# Computed binding of a nanobody to a Bacteroidota protein-tyrosine-phosphatase

The target is a protein-tyrosine-phosphatase from Bacteroidota, possibly one domain of the full protein.

Target sequence: MKESKIRLLFVCTINRMRSATAHTIFEEDNRFDVKSAGTSAHANNVLNDEMLKWADTIVVMEKSHRNFIQKNYREIYNSKKIICLYIKDEYDYMQPELIAILKERMDDILMKGLLS

Starting nanobody (VHH), numbered sequentially along the chain: EVQLAESGGGLVEPGGSLRLSCAASGRTFRIEIMGWGRQAPGKQRELVATILSTGYTIYVDSVKGRFTISRDNAKNTVYLQMNSLKPEDTAVYYCNAESYDEDDDIENSWGQGTQVTVSS

This is the structural model for those sequences.
Amino acid sequence: MKESKIRLLFVCTINRMRSATAHTIFEEDNRFDVKSAGTSAHANNVLNDEMLKWADTIVVMEKSHRNFIQKNYREIYNSKKIICLYIKDEYDYMQPELIAILKERMDDILMKGLLS
Amino acid sequence: EVQLAESGGGLVEPGGSLRLSCAASGRTFRIEIMGWGRQAPGKQRELVATILSTGYTIYVDSVKGRFTISRDNAKNTVYLQMNSLKPEDTAVYYCNAESYDEDDDIENSWGQGTQVTVSS
């Protein structure tokens, strides 16, 4: 039986607040290999095909990020697990409230067995 | 389609200032991000400043403290105040906008560019 880390790709728009915070807090978890990106050309790491192919599970913050992947990366959209956390763009990087919401929603997804 | 019209470029001495403007027209529904990129001769275009509809701003390190981006959401216009200009800032400056349509699809638009030359 293979016990490898789950490759998580966190996606938001600009990759400076929500997905960047998720990257920072979850990269310390031994269960995961983590990358993060943004859908905007202005993002810190601009989402690309290589990142999407690398991921086992893609975790987006809003429906618009899922829709972006559907429109621009149709093959990936049809073949990869994409989970939306529904976290609005109203938090700063590493804001305690953002950290709490990210942990809560990822824990819920893990309890439901949706990451693998 | 969003159309972008830049203005305000020109020739200026080192240490001088310029103010760039860019007005968006056409389909301007939900322009969430506006910004400026620049391309110097023989180099790749780089983004230099970004502003979200919320007022959140991002700058590359080379312009931080010298450039200020702002926007007027009612006019769909973005501005770049460029102070303490250096010869290294010489480039064609391009306005950028990212908008969402009613299906939350992202459309990315660039202007034609305005020349900024910093020379004594």

Everything said below about structure and binding, outcomes included, was computed rather than measured.

## Round 1: G35A/I106Y

This round put a methyl group on Gly35, in the binder's CDR1, and exchanged Ile106, in CDR3, for the larger, aromatic tyrosine. The double replacement was a poorer predicted binder than the starting nanobody, which therefore stayed the working design. Neither version was placed against the target with any confidence, so there were no trustworthy contacts to compare and the structures do not explain the drop. Nor can the two replacements be told apart here.

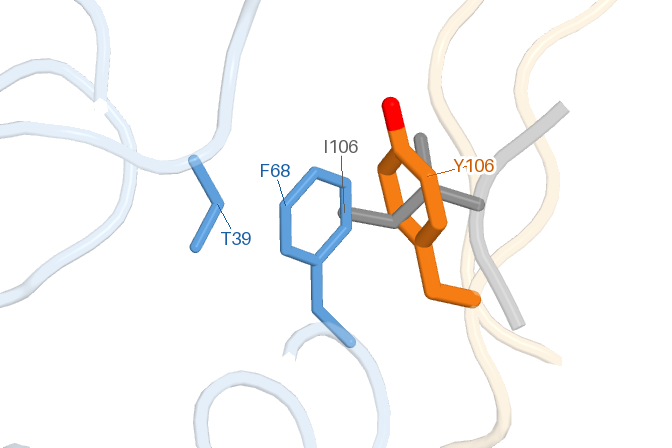
Close-up of I106Y, with the old side chain in gray, the new one in orange and the target's Thr39 and Phe68 in blue. Each close-up shows one of several predicted models, with close polar atoms joined by dashes; the discussion ignores those that don't recur across predictions.

## Round 2: D105I/N108Q

Both replacements fell in CDR3. D105I traded a negative charge for a greasy, branched side chain, while N108Q kept the amide and lengthened the chain by one carbon. The pair was a better predicted binder than the start and became the working design. It also brought a usable predicted pose, in which Ile105 lay against the target's Lys71 and Gln108 made only marginal contact with Ala41. One plausible reason is that isoleucine can rest on the hydrocarbon part of a lysine side chain. The two replacements arrived together, however, so neither can claim the gain.

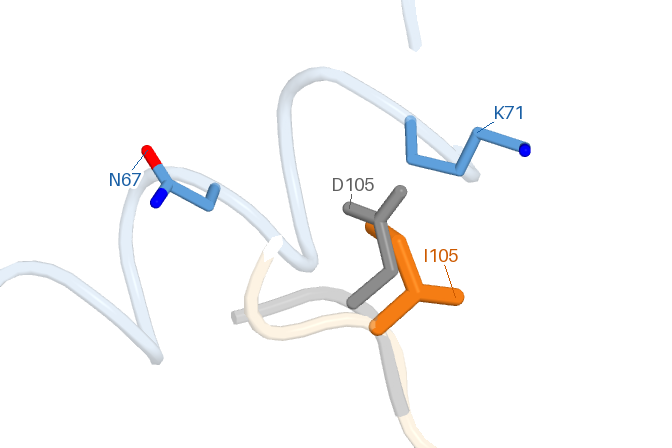
Close-up of D105I, with the target's Asn67 and Lys71.

## Round 3: I33V/S53R

I33V shortened a greasy CDR1 side chain by one carbon, and S53R replaced a small polar CDR2 residue with a long, positively charged one. Together they were predicted to destabilize the complex, and the working design was kept. In that design Ile33 sat against the target's His42, whereas Ser53 had no lasting contact with the target. The variant's placement was too uncertain to show what became of either position. Arginine's added bulk and charge may have been hard to accommodate, but this pair alone cannot settle that.

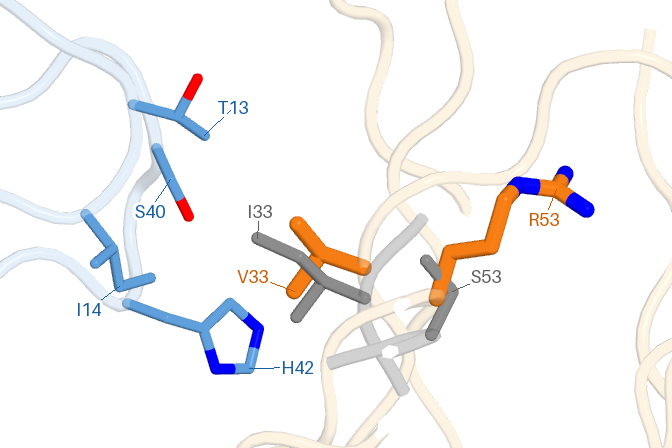
Close-up of I33V and S53R, with the target's Thr13, Ile14, Ser40 and His42.

## Round 4: I33V/E98D

The same CDR1 trim was now paired with E98D, which kept the negative charge in CDR3 but moved it one carbon closer to the backbone. By the model, this version was far less likely to bind, and it was not carried forward. In the working design, Glu98 hydrogen-bonded to the target's Ser40 and to the backbone of Ala41, while also touching Ser40 and His42. Ile33 lay against His42 as well. No reliable pose emerged for the variant. Aspartate's shorter reach is a likely cause, since the charge itself was unchanged.

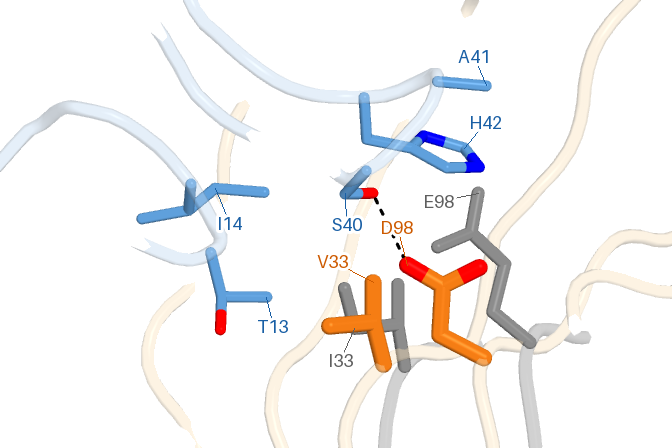
Close-up of E98D and I33V, with the target's Thr13, Ile14, Ser40, Ala41 and His42.

## Round 5: S53R/E98D

Here the CDR2 arginine and the CDR3 aspartate were combined, with Ile33 left alone. The complex was predicted to be strongly destabilized, so the working design stood. Ser53 had offered no steady contact to lose, but Glu98 had its hydrogen bonds to Ser40 and the Ala41 backbone. The variant's pose could not be trusted, so the fate of those bonds is unknown. The result fits the idea that an acid at position 98 needs glutamate's length, though arginine at 53 may have added to the harm.

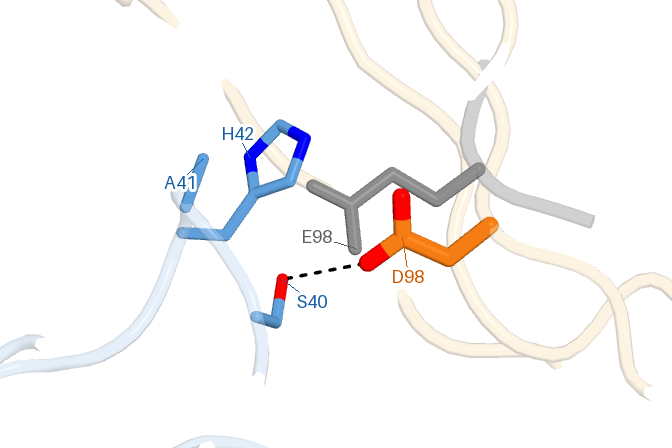
Close-up of E98D, with the target's Ser40, Ala41 and His42.

## Round 6: E98D/E107S

Two CDR3 acids changed: Glu98 to the shorter aspartate, and Glu107 to a small, neutral serine. This was a much poorer predicted binder, and the working design went on unchanged. Glu107 had no steady contact with the target, whereas Glu98 was bonded to Ser40 and the Ala41 backbone and rested against His42. Again the variant had no dependable placement. Shortening Glu98 remains the simplest suspect, but the pair does not isolate it.

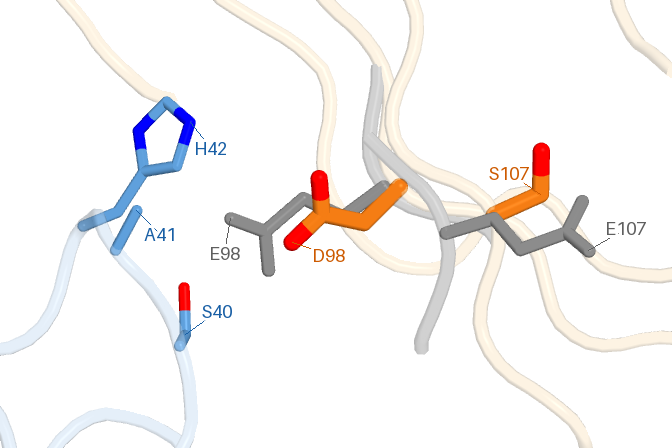
Close-up of E98D and E107S, the variant laid onto the earlier design's pose, with the target's Ser40, Ala41 and His42.

## Round 7: T28I/I33V

Both replacements were in CDR1: T28I swapped a small polar residue for a greasy one, and I33V again removed a single carbon. The model saw essentially no change in binding, and the working design was retained. Residue 28 had no steady target contact before or after. Valine at 33 still lay against His42, although Glu98 no longer did. Valine is as greasy in character as isoleucine and only slightly smaller, which may be why the contact survived.

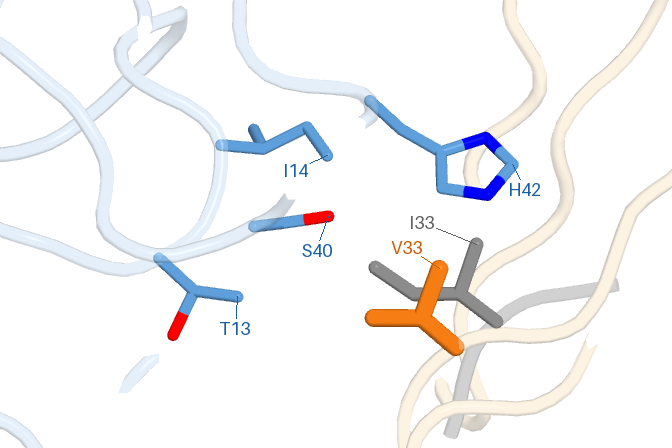
Close-up of I33V, with the target's Thr13, Ile14, Ser40 and His42.

## Round 8: I33Q/N96T

I33Q put a polar amide where CDR1 had a greasy side chain, and N96T replaced a CDR3 amide with a smaller hydroxyl-bearing residue. The pair was predicted to destabilize the complex severely and was dropped. Both original residues met the same target residue: Ile33 packed against His42, and Asn96 hydrogen-bonded to it. With no reliable pose for the variant, the new contacts cannot be read. Losing a greasy surface and an amide beside one histidine could plausibly explain the fall, but the shares are unknown.

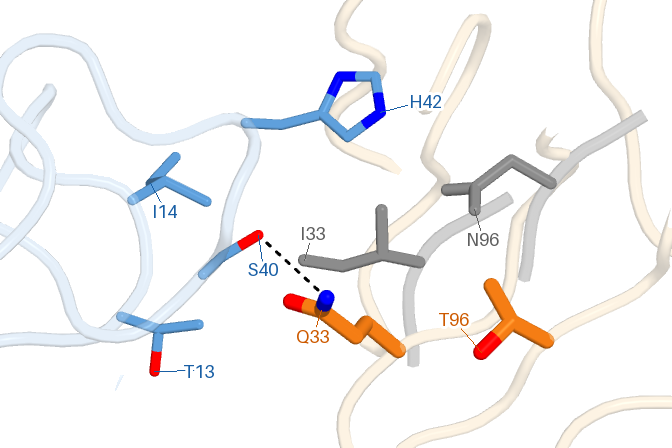
Close-up of I33Q and N96T, with the target's Thr13, Ile14, Ser40 and His42.

## Round 9: Y56R/I58L

These two replacements were in CDR2. Y56R exchanged an aromatic ring for a positive charge, and I58L kept the size and greasiness but moved the branch point. The variant was, by the model, far less likely to bind, and the working design remained in place. Tyr56 had rested on the target's Arg16, and Ile58 on Ile14 and Arg16. No confident placement was found afterwards. Setting one arginine near another invites charge repulsion, a reasonable guess at the cause, though I58L was not tested separately.

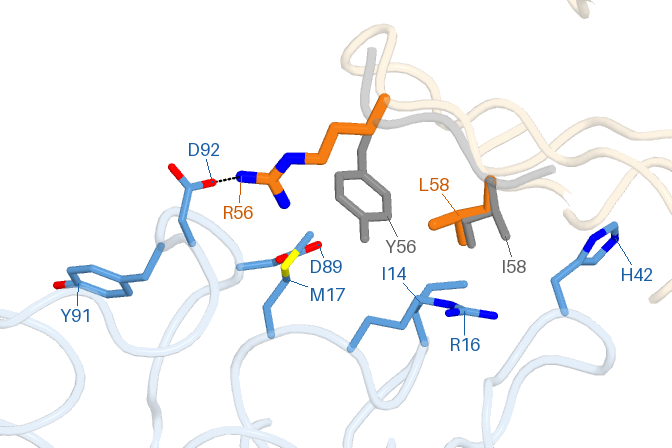
Close-up of I58L and Y56R, with the target's Ile14, Arg16, Met17, His42, Asp89, Tyr91 and Asp92.

## Round 10: I33Y/D104E

I33Y placed a large aromatic ring in CDR1, and D104E lengthened a CDR3 acid by one carbon without altering its charge. This was a far poorer predicted binder, and it was set aside. Before the change, Ile33 was in contact with His42, and Asp104 with the target's Ser64. The variant could not be placed reliably. Tyrosine may simply be too bulky for the space that isoleucine filled, but the longer acid at 104 could also have contributed.

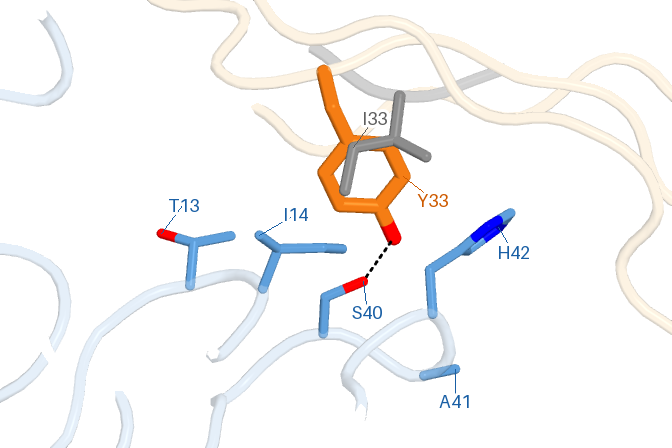
Close-up of I33Y, with the target's Thr13, Ile14, Ser40, Ala41 and His42.

## Round 11: E98Y/I106P

Both replacements were in CDR3. E98Y gave up a negative charge for an aromatic ring, and I106P introduced proline, which stiffens the backbone. The model predicted a large loss of stability for the complex, and the working design was kept. Glu98 had supplied the hydrogen bonds to Ser40 and the Ala41 backbone, while Ile106 lay against the target's Phe68. The variant gave no trustworthy pose. Tyrosine cannot stand in for glutamate's charged acid group, and proline may have disturbed the loop; either could account for the result.

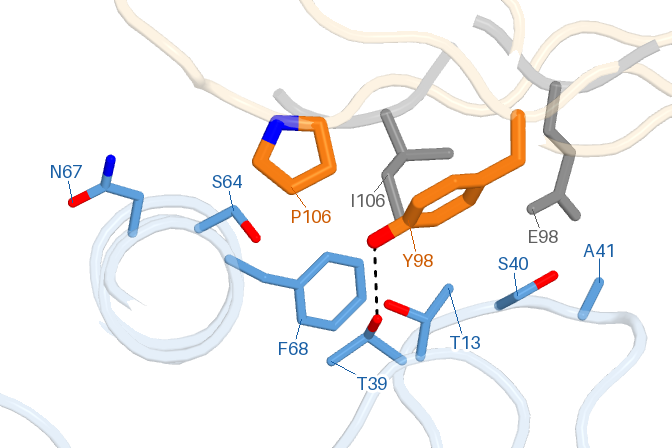
Close-up of E98Y and I106P, with the target's Thr13, Thr39, Ser40, Ala41, Ser64, Asn67 and Phe68.

## Round 12: L52F/I106L

L52F enlarged a greasy CDR2 side chain into an aromatic one, and I106L rearranged the same number of carbons in CDR3. Together they made a much poorer predicted binder, which was not adopted. Leu52 had only grazed the target's Ile14 and Met17, while Ile106 was packed against Phe68. No dependable pose was available for comparison. Since both new residues are still greasy, shape rather than polarity is the likelier problem, but which position mattered more is open.

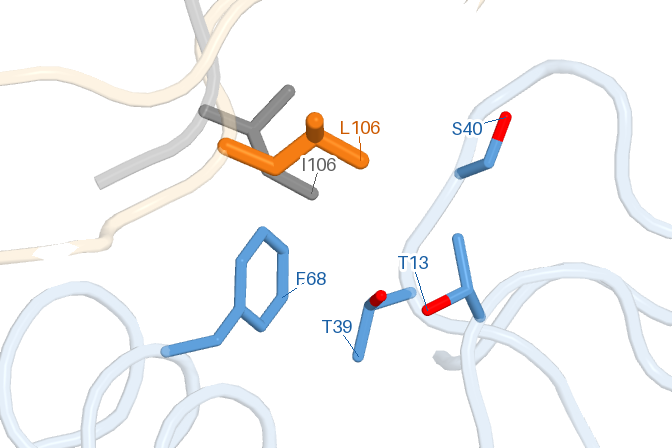
Close-up of I106L, with the target's Thr13, Thr39, Ser40 and Phe68.

## Round 13: S99A/Y100V

These neighbouring CDR3 replacements both removed a hydroxyl group: S99A made a small residue greasier, and Y100V turned a large aromatic side chain into a compact one. The pair was predicted to stabilize the complex and became the new working design. Residue 99 had no steady contact in either version, and residue 100 went from resting on Ser64 to merely grazing it. Elsewhere, Asp104 gained contact with Lys63 and a hydrogen bond from its own backbone to Asn67, and Ile106 now reached Ser64. Glu98 lost its contact with His42, and Ile105 its contact with Lys71. Less bulk at 100 may have let the loop settle differently.

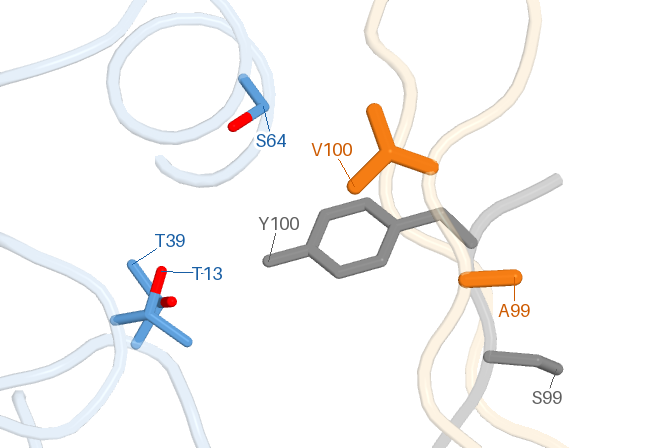
Close-up of Y100V and S99A, with the target's Thr13, Thr39 and Ser64.

## Round 14: R30L/L52S

R30L removed a positive charge from CDR1 in favour of a greasy side chain, and L52S did the reverse in character at CDR2, replacing a greasy residue with a small polar one. The outcome was a far lower predicted likelihood of binding, and the working design was unchanged. Arg30 had no steady contact with the target, but Leu52 packed against Ile14. The variant's pose was unreliable. Serine offers little greasy surface to Ile14, which may explain much of the loss, though R30L cannot be cleared.

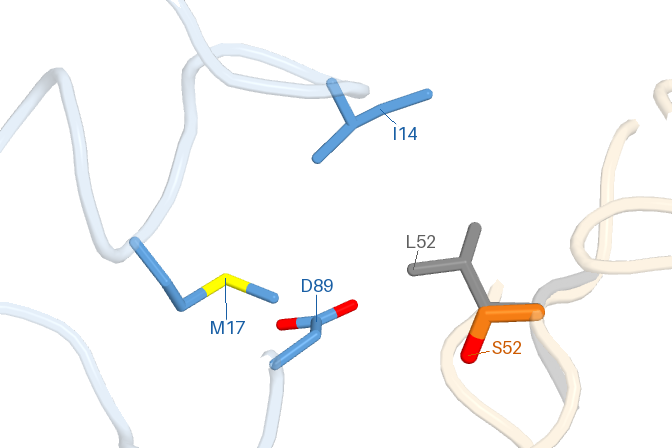
Close-up of L52S, the variant laid onto the earlier design's pose, with the target's Ile14, Met17 and Asp89.

## Round 15: I33V/E107S

The one-carbon trim in CDR1 returned, this time alongside the neutral serine at CDR3 position 107. This version was a better predicted binder and took over as the working design. Val33 kept the contact with His42 that Ile33 had made, and residue 107 had no steady contact before or after. The only other change was that Leu47, in the framework, lost its contact with Ala41. These contacts do not explain the improvement, and the credit cannot be divided between the two replacements.

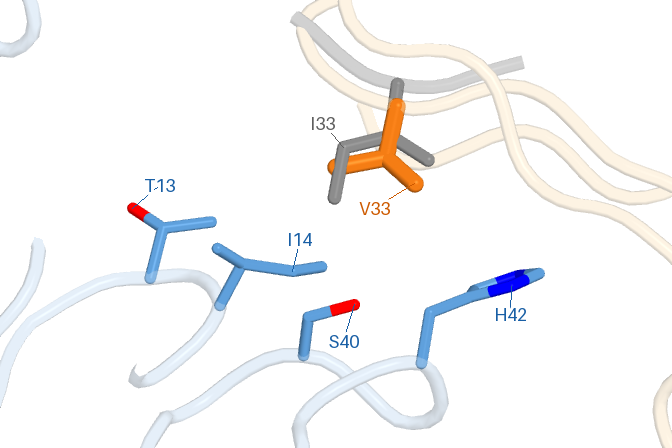
Close-up of I33V, with the target's Thr13, Ile14, Ser40 and His42.

## Round 16: S53R/E98D

The CDR2 arginine and CDR3 aspartate were tried again, now on the revised background. The pair was predicted to destabilize the complex, and the working design was kept. This time the variant's contacts could be read. Arg53 found no steady partner. Asp98 still hydrogen-bonded to Ser40 but no longer to the backbone of Ala41, consistent with its shorter side chain. Two changes looked favourable: Gln108 gained a hydrogen bond to the backbone of Thr39, and Glu32 no longer sat close to the like-charged Glu62 of the target. By the model, they did not make up the difference.

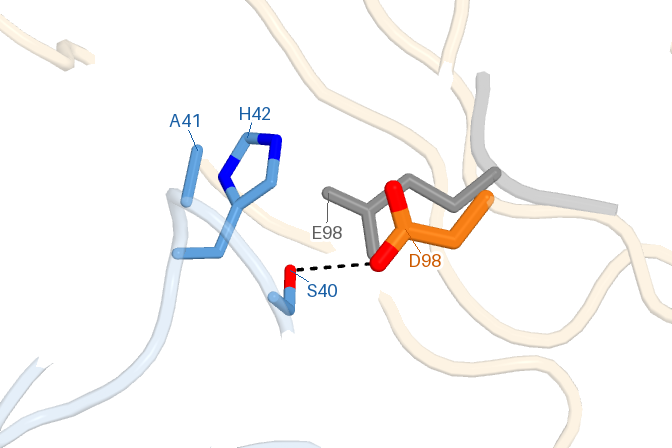
Close-up of E98D, with the target's Ser40, Ala41 and His42.

## The best design

The best design overall was the one from round 15, which carries D105I/N108Q, S99A/Y100V and I33V/E107S. It is a far better predicted binder than the starting nanobody, with moderate confidence in its modelled interface.

Best design: EVQLAESGGGLVEPGGSLRLSCAASGRTFRIEVMGWGRQAPGKQRELVATILSTGYTIYVDSVKGRFTISRDNAKNTVYLQMNSLKPEDTAVYYCNAEAVDEDDIISQSWGQGTQVTVSS

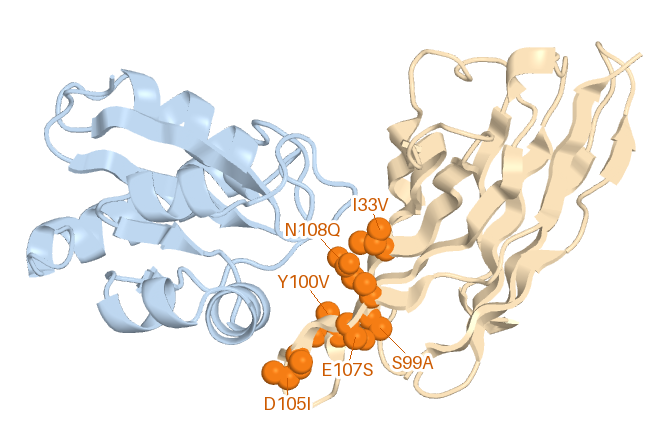
The whole final complex, with the target in pale blue, the binder in pale orange and the side chains that differ from the start as orange spheres.

## What this target wants from a binder

The predictions favor a binder that surrounds the target's His42 and Ser40 and holds a greasy patch on either side. Glu98 is the best-supported position. Every version with aspartate there did worse, whatever its partner, and so did the one with tyrosine. The site seems to want an acid with glutamate's full length, able to reach both Ser40 and the Ala41 backbone.

Position 33 needs a compact, greasy side chain against His42. Isoleucine and valine both served, while glutamine and tyrosine appeared only in pairs that failed badly. Asn96 and Thr50 hydrogen-bond to the same histidine; Asn96 is best kept, and Thr50 was never varied.

In CDR2, Leu52 and Ile58 give Ile14 a greasy partner, and Tyr56 lies over Arg16 and Met17. Phenylalanine or serine at 52, and arginine at 56 with leucine at 58, came with large predicted losses, always in pairs. Arginine at 53 never appeared in a successful version and is best avoided.

In CDR3, Ile106 packs against Ser64 and Phe68, and tyrosine, proline and leucine there all belonged to losing pairs. Asp103 and Asp104 hydrogen-bond to Asn67 through their backbones, and Asp104 also touches Lys63 and Ser64. Isoleucine at 105 and valine at 100 came with gains, but each had a partner. One weakness remains: Glu32 lies near the target's Glu62, so a neutral residue there would be a sensible, untested change.